# Reading an antibody interface with an ArsR-type protein

One leucine stands out on the target's surface. It sits at the start of a helix, between two aspartates, and a tyrosine, a valine and an arginine from the antibody's heavy chain all lean against it. The target is an HTH arsR-type domain-containing protein from Cyanobacteriota, and the binder is an antibody Fv.

Target sequence: MKRTLELNQLEKLADRFKILSEASRLQILQAICQDERSVSEICDRTKLNQANVSKHLQLLKSAGVVACRRVGICRYYRIIDLDLLDLCSRGDRQIEPES

Starting Fv: VH: EVQLVESGGGLVQPGGSLRLSCAASGFTSDDPYMNWVRQAPGKGLEWVGEISEGLLGITTHYAESVKGRFTISRDDSKNSLYLQMNSLKTEDTAVYYCARLLVIVDEDGNGHRFVDPWGQGTTVTVSS VL: DIVMTQTPLSLSVTPGQPASISCKSSQSVRNYFGHNLLNWVLQKPGQSPQRLIYEASNRFSGVPDRFSGSGSGTDFTLKISRVEAEDVGVYYCMQLKRPYTFGQGTKLEIK

Folding the sequences together gives this model.
Amino acid sequence: MKRTLELNQLEKLADRFKILSEASRLQILQAICQDERSVSEICDRTKLNQANVSKHLQLLKSAGVVACRRVGICRYYRIIDLDLLDLCSRGDRQIEPES
Amino acid sequence: EVQLVESGGGLVQPGGSLRLSCAASGFTSDDPYMNWVRQAPGKGLEWVGEISEGLLGITTHYAESVKGRFTISRDDSKNSLYLQMNSLKTEDTAVYYCARLLVIVDEDGNGHRFVDPWGQGTTVTVSS
Amino acid sequence: DIVMTQTPLSLSVTPGQPASISCKSSQSVRNYFGHNLLNWVLQKPGQSPQRLIYEASNRFSGVPDRFSGSGSGTDFTLKISRVEAEDVGVYYCMQLKRPYTFGQGTKLEIK
Repeated sequence: MKRTLELNQLEKLADRFKILSEASRLQILQAICQDERSVSEICDRTKLNQANVSKHLQLLKSAGVVACRRVGICRYYRIIDLDLLDLCSRGDRQIEPES
Repeated sequence: EVQLVESGGGLVQPGGSLRLSCAASGFTSDDPYMNWVRQAPGKGLEWVGEISEGLLGITTHYAESVKGRFTISRDDSKNSLYLQMNSLKTEDTAVYYCARLLVIVDEDGNGHRFVDPWGQGTTVTVSS
Repeated sequence: DIVMTQTPLSLSVTPGQPASISCKSSQSVRNYFGHNLLNWVLQKPGQSPQRLIYEASNRFSGVPDRFSGSGSGTDFTLKISRVEAEDVGVYYCMQLKRPYTFGQGTKLEIK
């Protein structure tokens, strides 16, 4: 008999797939893999517009994946998910969905 | 306030198996980094492994000395952490603690990584 | 694995006198934000470990201010300005880069 997931486990799984399935969010994560960066620095590295980057960073923040630190008027984002950080530190920076 | 209570320790023969439990009060399945740490009689603390849950799903990490023999799991419905120990050796004799690793972001946005709380410990004796 | 080396391994102190414990790591325990991922933990006789210091220098709530931590990168120190009888136990440094590792412990006793 197959084991079934509880509804809350299915919801957590679905939330992770939503986050991982968006190329723009993966580009943003890759841009901050090695250091915290401001929104403008992330825009420069990803070639995404500021509204797009800001929206994705808020989603990542509310999912507990990144944190925001304020320095004056600037906001700097960094990864706080420890398993994602381990992936960054291996020198293989592919945070993309499995192909 | 989170409190951790371990159970399931006992006497077992070499080559045997044992499952330890860690029950949390106030602990939820959303606490992402749970750890096992052991202390052999008269010796220092040794990290055993960690189970985490985050963007990449559920991930486990183990000390080299226990890889392939020990398995960490969690059961959200019981708010519990488990350590399955197989192929036990006499050098696995220890008090086993569970402990939570926290990543907290303060008011200024600074991240902090620390271990809190520690459980009370449960004793495993591997002896013929 | 990062090896954590504590010195001394044993320390006998007259009450009211200072104590100092060194912890050295085989590689930097600093994350890329510059934070030292170094905790100090006290295990009193017959008890489970308890928190003292996080990020090398920050006291946990309820830890007396006679405890202070310092250091960076690979070299860390825990100081107790005036040792009291309740400070007896084994002090461990713990680094929080996976895989996590502890120093050997420093046993503090009262003379």

All the structures and effects on binding described here come from computational prediction, and none has been tested at the bench. Residues are numbered sequentially along each chain, without an antibody numbering scheme. We compare each design with the parent sequence, meaning the best one so far.

## CDR-H2, CDR-H1 and the light-chain aromatics

How does heavy-chain L55K look for binding?

Prediction: Poor; binding deteriorates. In the parent sequence, this CDR-H2 leucine rests against the target's Ile19, Leu20 and Val65, while its backbone forms a hydrogen bond with target Asp81. The lysine design cannot be placed reliably on the target, so its contacts are unknown. A likely difficulty is that lysine brings a charge into a nonpolar patch.

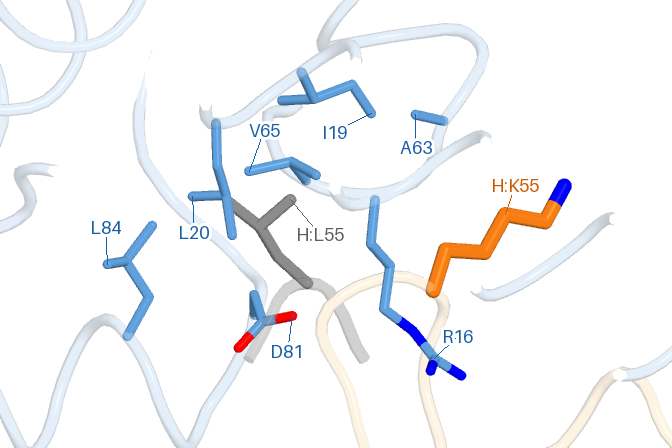
Heavy-chain L55K, overlaid on the parent pose, with the old side chain in gray, the new one in orange and target residues, including Ile19, Leu20 and Val65, in blue. The close-ups each come from a single predicted structure, whose polar contacts are dashed; the text counts only contacts that most of the models share.

How does heavy-chain Y33V change affinity for the target?

Prediction: It probably lowers it. This CDR-H1 tyrosine does two jobs at target Leu82, the leucine we began with: it lies against the residue and hydrogen-bonds to its backbone. No dependable bound structure emerges with valine, which is presumably too short for the first job and lacks the hydroxyl for the second.

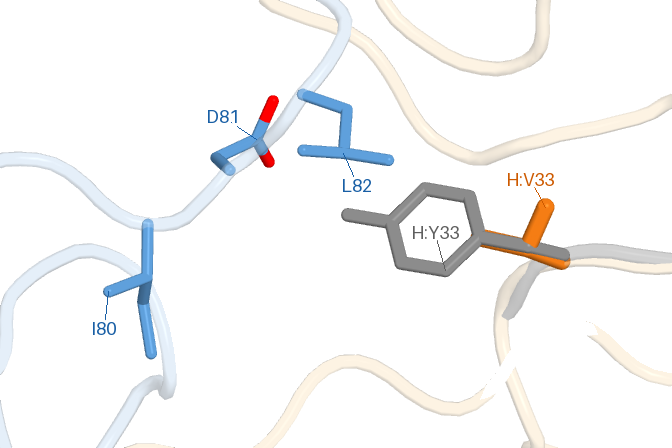
Heavy-chain Y33V, overlaid on the parent pose beside target Ile80, Asp81 and Leu82.

With heavy-chain Y33F + light-chain Y32F, does the binder become less sticky toward the target?

Prediction: Yes, less sticky. Both rings survive and both hydroxyls go. In the parent sequence, light-chain Tyr32 in CDR-L1 touches target Leu85, while heavy-chain Tyr33 makes the hydrogen bond we just met. Losing that bond is the natural suspect, but the changes arrive together and the new binding geometry is uncertain.

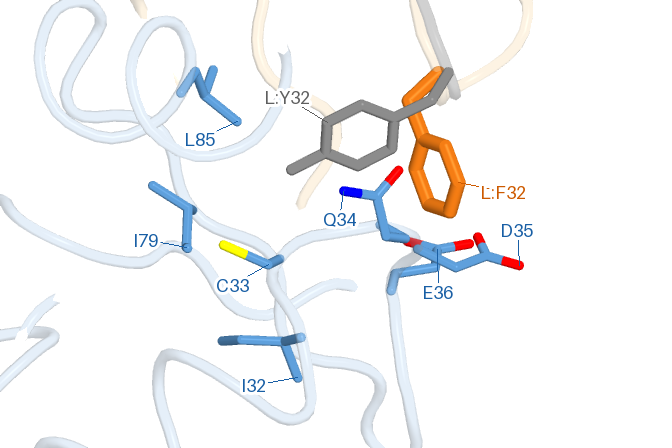
Light-chain Y32F, overlaid on the parent pose near target Cys33, Gln34 and Leu85.

Does the design with heavy-chain S29H + light-chain F33L lose affinity for the target?

Prediction: No, affinity is about the same. Heavy-chain Ser29 in CDR-H1 only grazes target Lys12, and histidine finds no lasting partner. In CDR-L1, leucine takes over the phenylalanine's contacts with target Glu36 and Arg78. A nonpolar side chain seems able to serve here without being aromatic. With no gain, the parent sequence stays.

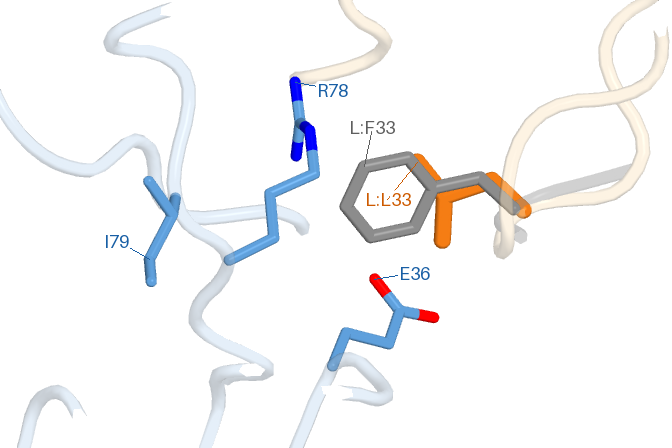
Light-chain F33L beside target Glu36, Arg78 and Ile79.

## The strands around target Arg78

Is heavy-chain G109S deleterious to binding?

Prediction: Yes, it is deleterious. This CDR-H3 glycine uses its backbone to hydrogen-bond with target Arg78, and the serine design has no trustworthy placement. Glycine can adopt backbone angles that other residues find costly, so even a small side chain may disturb the loop.

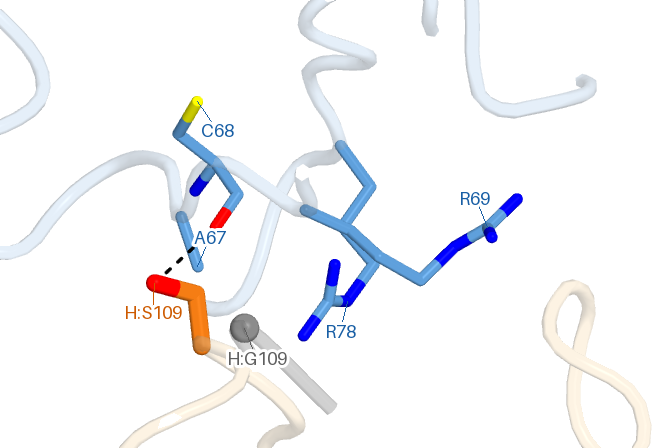
Heavy-chain G109S near target Cys68, Arg69 and Arg78.

Does heavy-chain N110Q still hold onto the target as well as before?

Prediction: No, it holds on less well. The asparagine, next along CDR-H3, merely brushes target Arg69 and Arg78. Glutamine keeps the amide and adds one methylene, yet the complex no longer settles into a convincing arrangement. Such light contacts do not explain the loss.

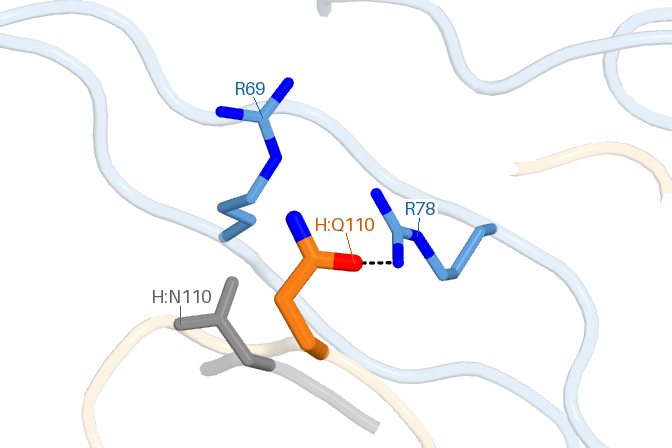
Heavy-chain N110Q with target Arg69 and Arg78.

How does light-chain H35E look for binding?

Prediction: Very promising; binding improves greatly. The histidine in CDR-L1 has no consistent contact with the target, whereas glutamate forms a salt bridge with target Arg78. Nearby, light-chain Phe33 gains contact with target Asp35. The benefit plausibly comes from giving an idle position a charge that complements the arginine. This design becomes the parent sequence.

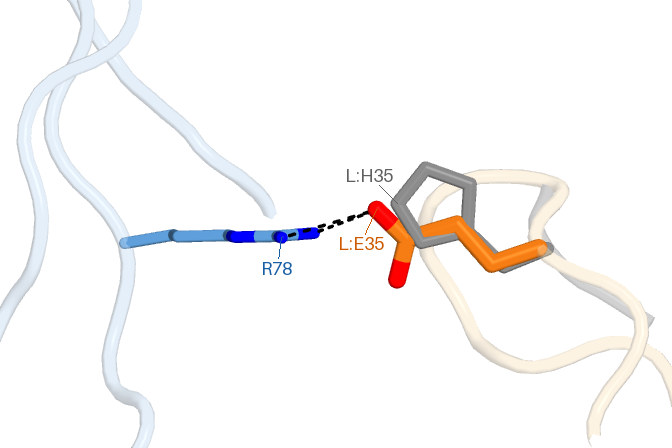
Light-chain H35E with target Arg78.

How does heavy-chain G54D + light-chain F33D change affinity for the target?

Prediction: It probably lowers it sharply. In the parent sequence, the backbone of heavy-chain Gly54 in CDR-H2 hydrogen-bonds to target Arg16, and light-chain Phe33 lies against target Asp35, Glu36 and Arg78. The new structure is too uncertain to read. Replacing the ring with aspartate would remove packing and put an acid beside two others, while replacing the glycine may strain its loop. Either could be responsible.

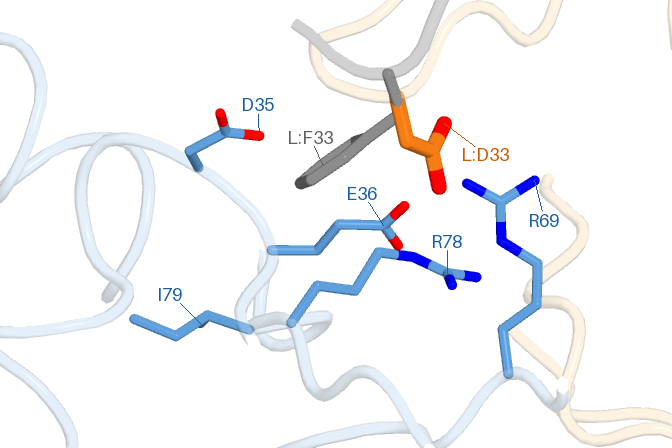
Light-chain F33D near target Asp35, Glu36 and Arg78.

With heavy-chain N110E, does the binder become less sticky?

Prediction: No, it is about equally sticky. Asparagine skims target Arg69 and Arg78, and glutamate skims only Arg78, forming no salt bridge. Simply placing an acid near an arginine is apparently not enough. Why glutamate is tolerated here when glutamine is not remains unclear, and the two are tested in different parent sequences. The change is not kept.

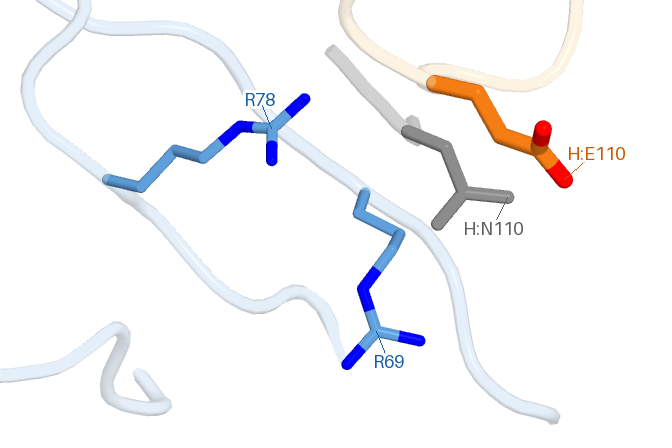
Heavy-chain N110E with target Arg69 and Arg78.

Does heavy-chain G111I + light-chain Y32K lose affinity for the target?

Prediction: No, it gains affinity. In CDR-H3, a glycine that hardly reaches target Arg78 gives way to an isoleucine that presses against both Arg78 and Ile80. The light-chain tyrosine touches target Gln34 in this parent, and lysine keeps that contact while adding a hydrogen bond to the backbone of target Cys33. Elsewhere, heavy-chain Leu56 gains packing against target Leu84, and light-chain Arg98 loses its packing against target Leu82. Either change could supply the gain, and both enter the parent sequence.

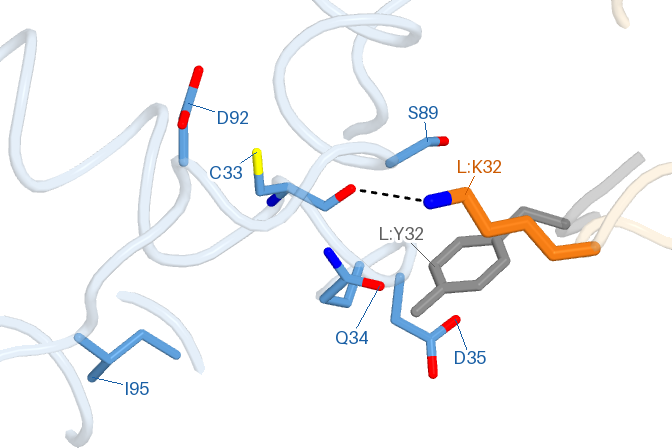
Light-chain Y32K beside target Cys33, Gln34 and Asp35.

## Charged side chains in CDR-H1, CDR-H2 and CDR-L3

Is heavy-chain D31N deleterious to binding?

Prediction: No, it is roughly neutral. Neither aspartate nor asparagine at this CDR-H1 position keeps in touch with the target, so removing the charge seems to matter little. The parent sequence retains aspartate.

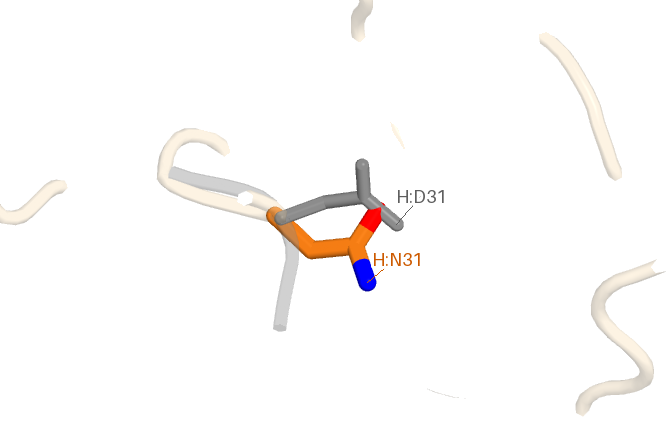
Heavy-chain D31N, with no target residue close enough to be drawn.

Does heavy-chain G109Y + light-chain R98K still hold onto the target as well as before?

Prediction: No, it holds on far less well. Light-chain Arg98 in CDR-L3 forms salt bridges with target Asp83 and Asp86, and the lysine here keeps neither. Heavy-chain Gly109 only grazes target Cys68 and Arg69 in this parent, and tyrosine manages just a glancing contact with Arg69. The antibody also shifts on the target, and heavy-chain Val105 loses contact with target Ala67. A bulky ring in place of glycine may force that shift, though this pair cannot separate the causes.

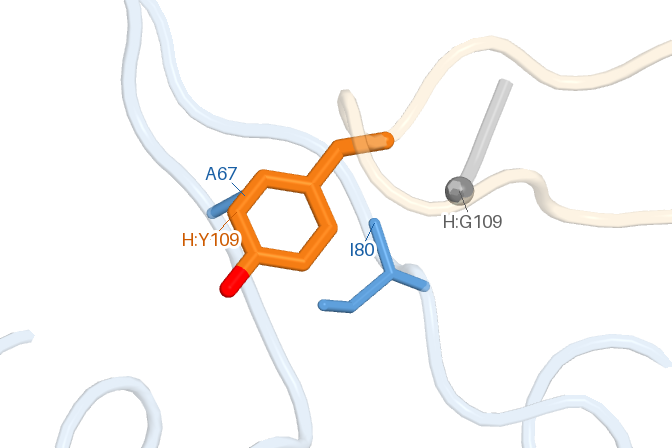
Heavy-chain G109Y near target Ala67 and Ile80, with the parent binder overlaid on the new pose.

How does heavy-chain E53T + light-chain R98K look for binding?

Prediction: Poor; binding weakens. This time the lysine does bridge to target Asp83 and Asp86, so it is capable of making those contacts. Heavy-chain Glu53 in CDR-H2, however, pairs with target Lys12 and Arg16, while threonine scarcely reaches Arg16. A salt bridge between heavy-chain Asp76 and target Lys12 also disappears. The lost charge pairs are the likelier cause, although neither change is tested alone.

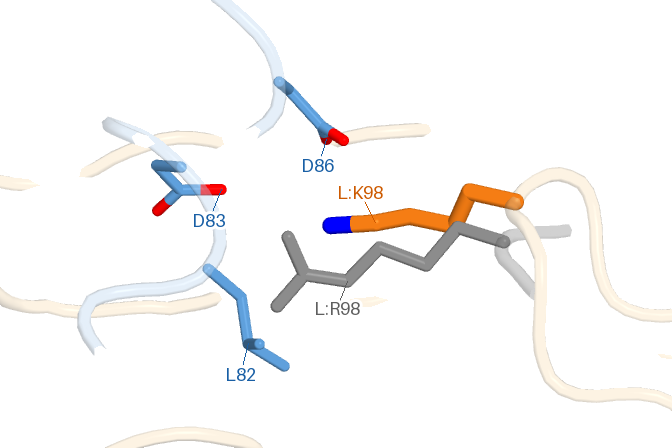
Light-chain R98K with target Leu82, Asp83 and Asp86.

## Packing on and around target Ile80 to Leu85

How does heavy-chain I111V + R113I change affinity for the target?

Prediction: It probably raises it. Both changes lie in CDR-H3. Valine preserves the isoleucine's contacts with target Arg78 and Ile80. At position 113, arginine rests on target Leu82, which the new isoleucine only brushes. Meanwhile, light-chain Phe33 gains contact with target Leu85. Smaller side chains may let the loops settle more closely, but the contacts do not clearly account for the gain. Both changes pass into the parent sequence.

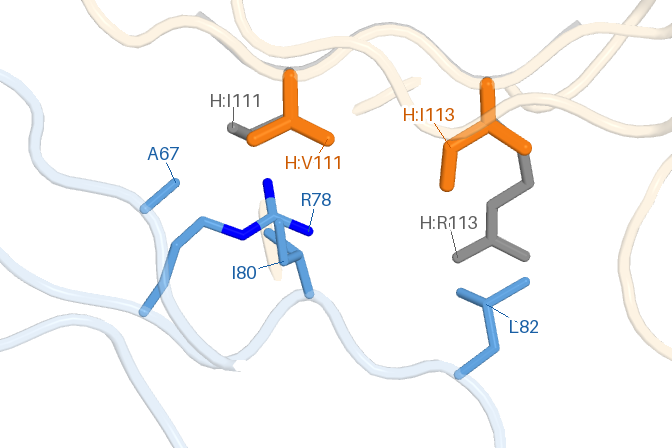
Heavy-chain I111V + R113I near target Arg78, Ile80 and Leu82.

With light-chain K32V, does the binder become less sticky?

Prediction: No, it is about as sticky. Valine gives up the lysine's hydrogen bond to the backbone of target Cys33 and most of its contact with Gln34. Those interactions therefore seem dispensable, which hints that the earlier paired gain owes more to filling heavy-chain position 111. Lysine stays in the parent sequence.

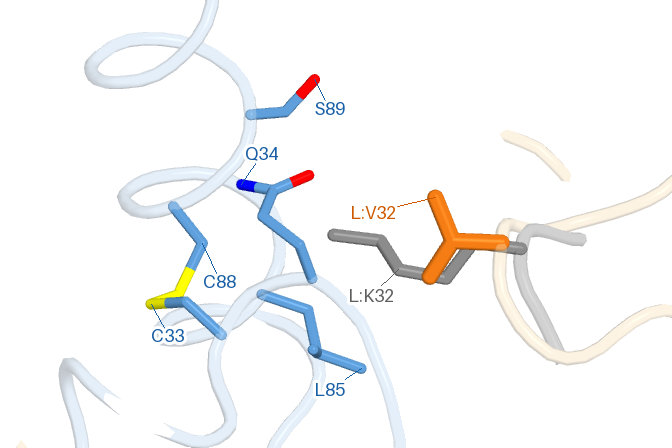
Light-chain K32V near target Cys33, Gln34 and Leu85.

Does heavy-chain L55D + L101W lose affinity for the target?

Prediction: Yes, a great deal is lost. Aspartate at position 55 keeps the backbone hydrogen bond to target Asp81 and still touches Val65, but it leaves Ile19 and Leu20 and sets its negative charge against Asp81. In CDR-H3, Leu101 lightly touches target Leu82, while tryptophan has no stable contact. A hydrogen bond gained between the heavy-chain Gly54 backbone and target Arg16 does not compensate. Together with L55K, this suggests that position 55 suits neither charge, though the tryptophan may contribute.

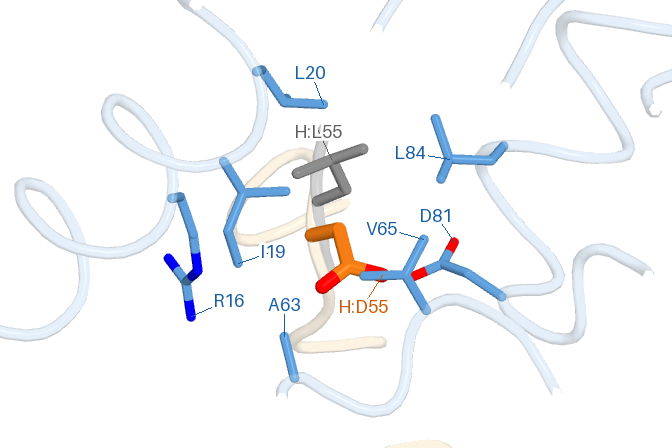
Heavy-chain L55D among target Ile19, Leu20, Val65 and Asp81.

Is heavy-chain V111N deleterious to binding?

Prediction: Yes, it is deleterious. Valine lies against target Arg78 and Ile80, while asparagine retains only Arg78. A new hydrogen bond between the backbones of heavy-chain Asp108 and target Arg70 does not make up the difference. The two side chains are similar in size, so the loss points to the value of a nonpolar partner for Ile80.

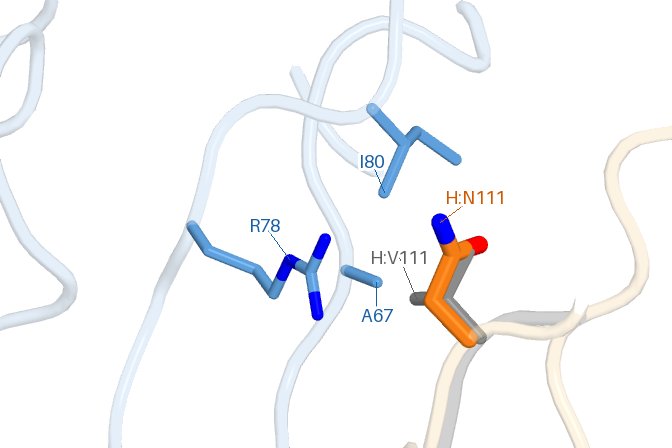
Heavy-chain V111N with target Ala67, Arg78 and Ile80.

## The whole interface

The best design differs from the start by heavy-chain G111V + R113I and light-chain Y32K + H35E. It is predicted to bind far better than the starting Fv, and its interface is modelled with confidence.

Final Fv: VH: EVQLVESGGGLVQPGGSLRLSCAASGFTSDDPYMNWVRQAPGKGLEWVGEISEGLLGITTHYAESVKGRFTISRDDSKNSLYLQMNSLKTEDTAVYYCARLLVIVDEDGNVHIFVDPWGQGTTVTVSS VL: DIVMTQTPLSLSVTPGQPASISCKSSQSVRNKFGENLLNWVLQKPGQSPQRLIYEASNRFSGVPDRFSGSGSGTDFTLKISRVEAEDVGVYYCMQLKRPYTFGQGTKLEIK

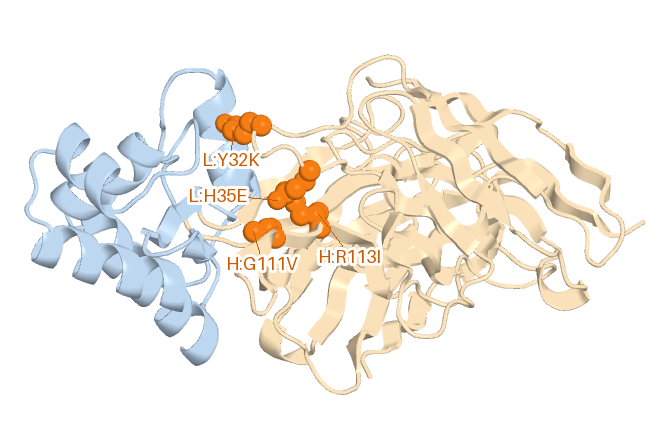
The final complex, with the target in pale blue, the binder in pale orange and the side chains that differ from the start as orange spheres.

So what does this target want from a binder? The predictions favor nonpolar side chains on its nonpolar patches: leucine at heavy-chain 55 against target Ile19, Leu20 and Val65, and valine or isoleucine at heavy-chain 111 against target Ile80. They favor tyrosine at heavy-chain 33, offering both a ring and a hydroxyl to target Leu82, and accept phenylalanine or leucine at light-chain 33.

Around that packing, they favor complementary charges. The clearest case is glutamate at light-chain 35, facing target Arg78. Paired changes give less direct support to glutamate at heavy-chain 53, facing target Lys12 and Arg16, and arginine at light-chain 98, facing target Asp83 and Asp86.

Heavy-chain 29 and 31 and light-chain 32 appear to allow some freedom. The predictions argue against a charge at heavy-chain 55, a polar amide at heavy-chain 111 and replacing heavy-chain Gly109, and, more tentatively, against aspartate at heavy-chain 54 or light-chain 33.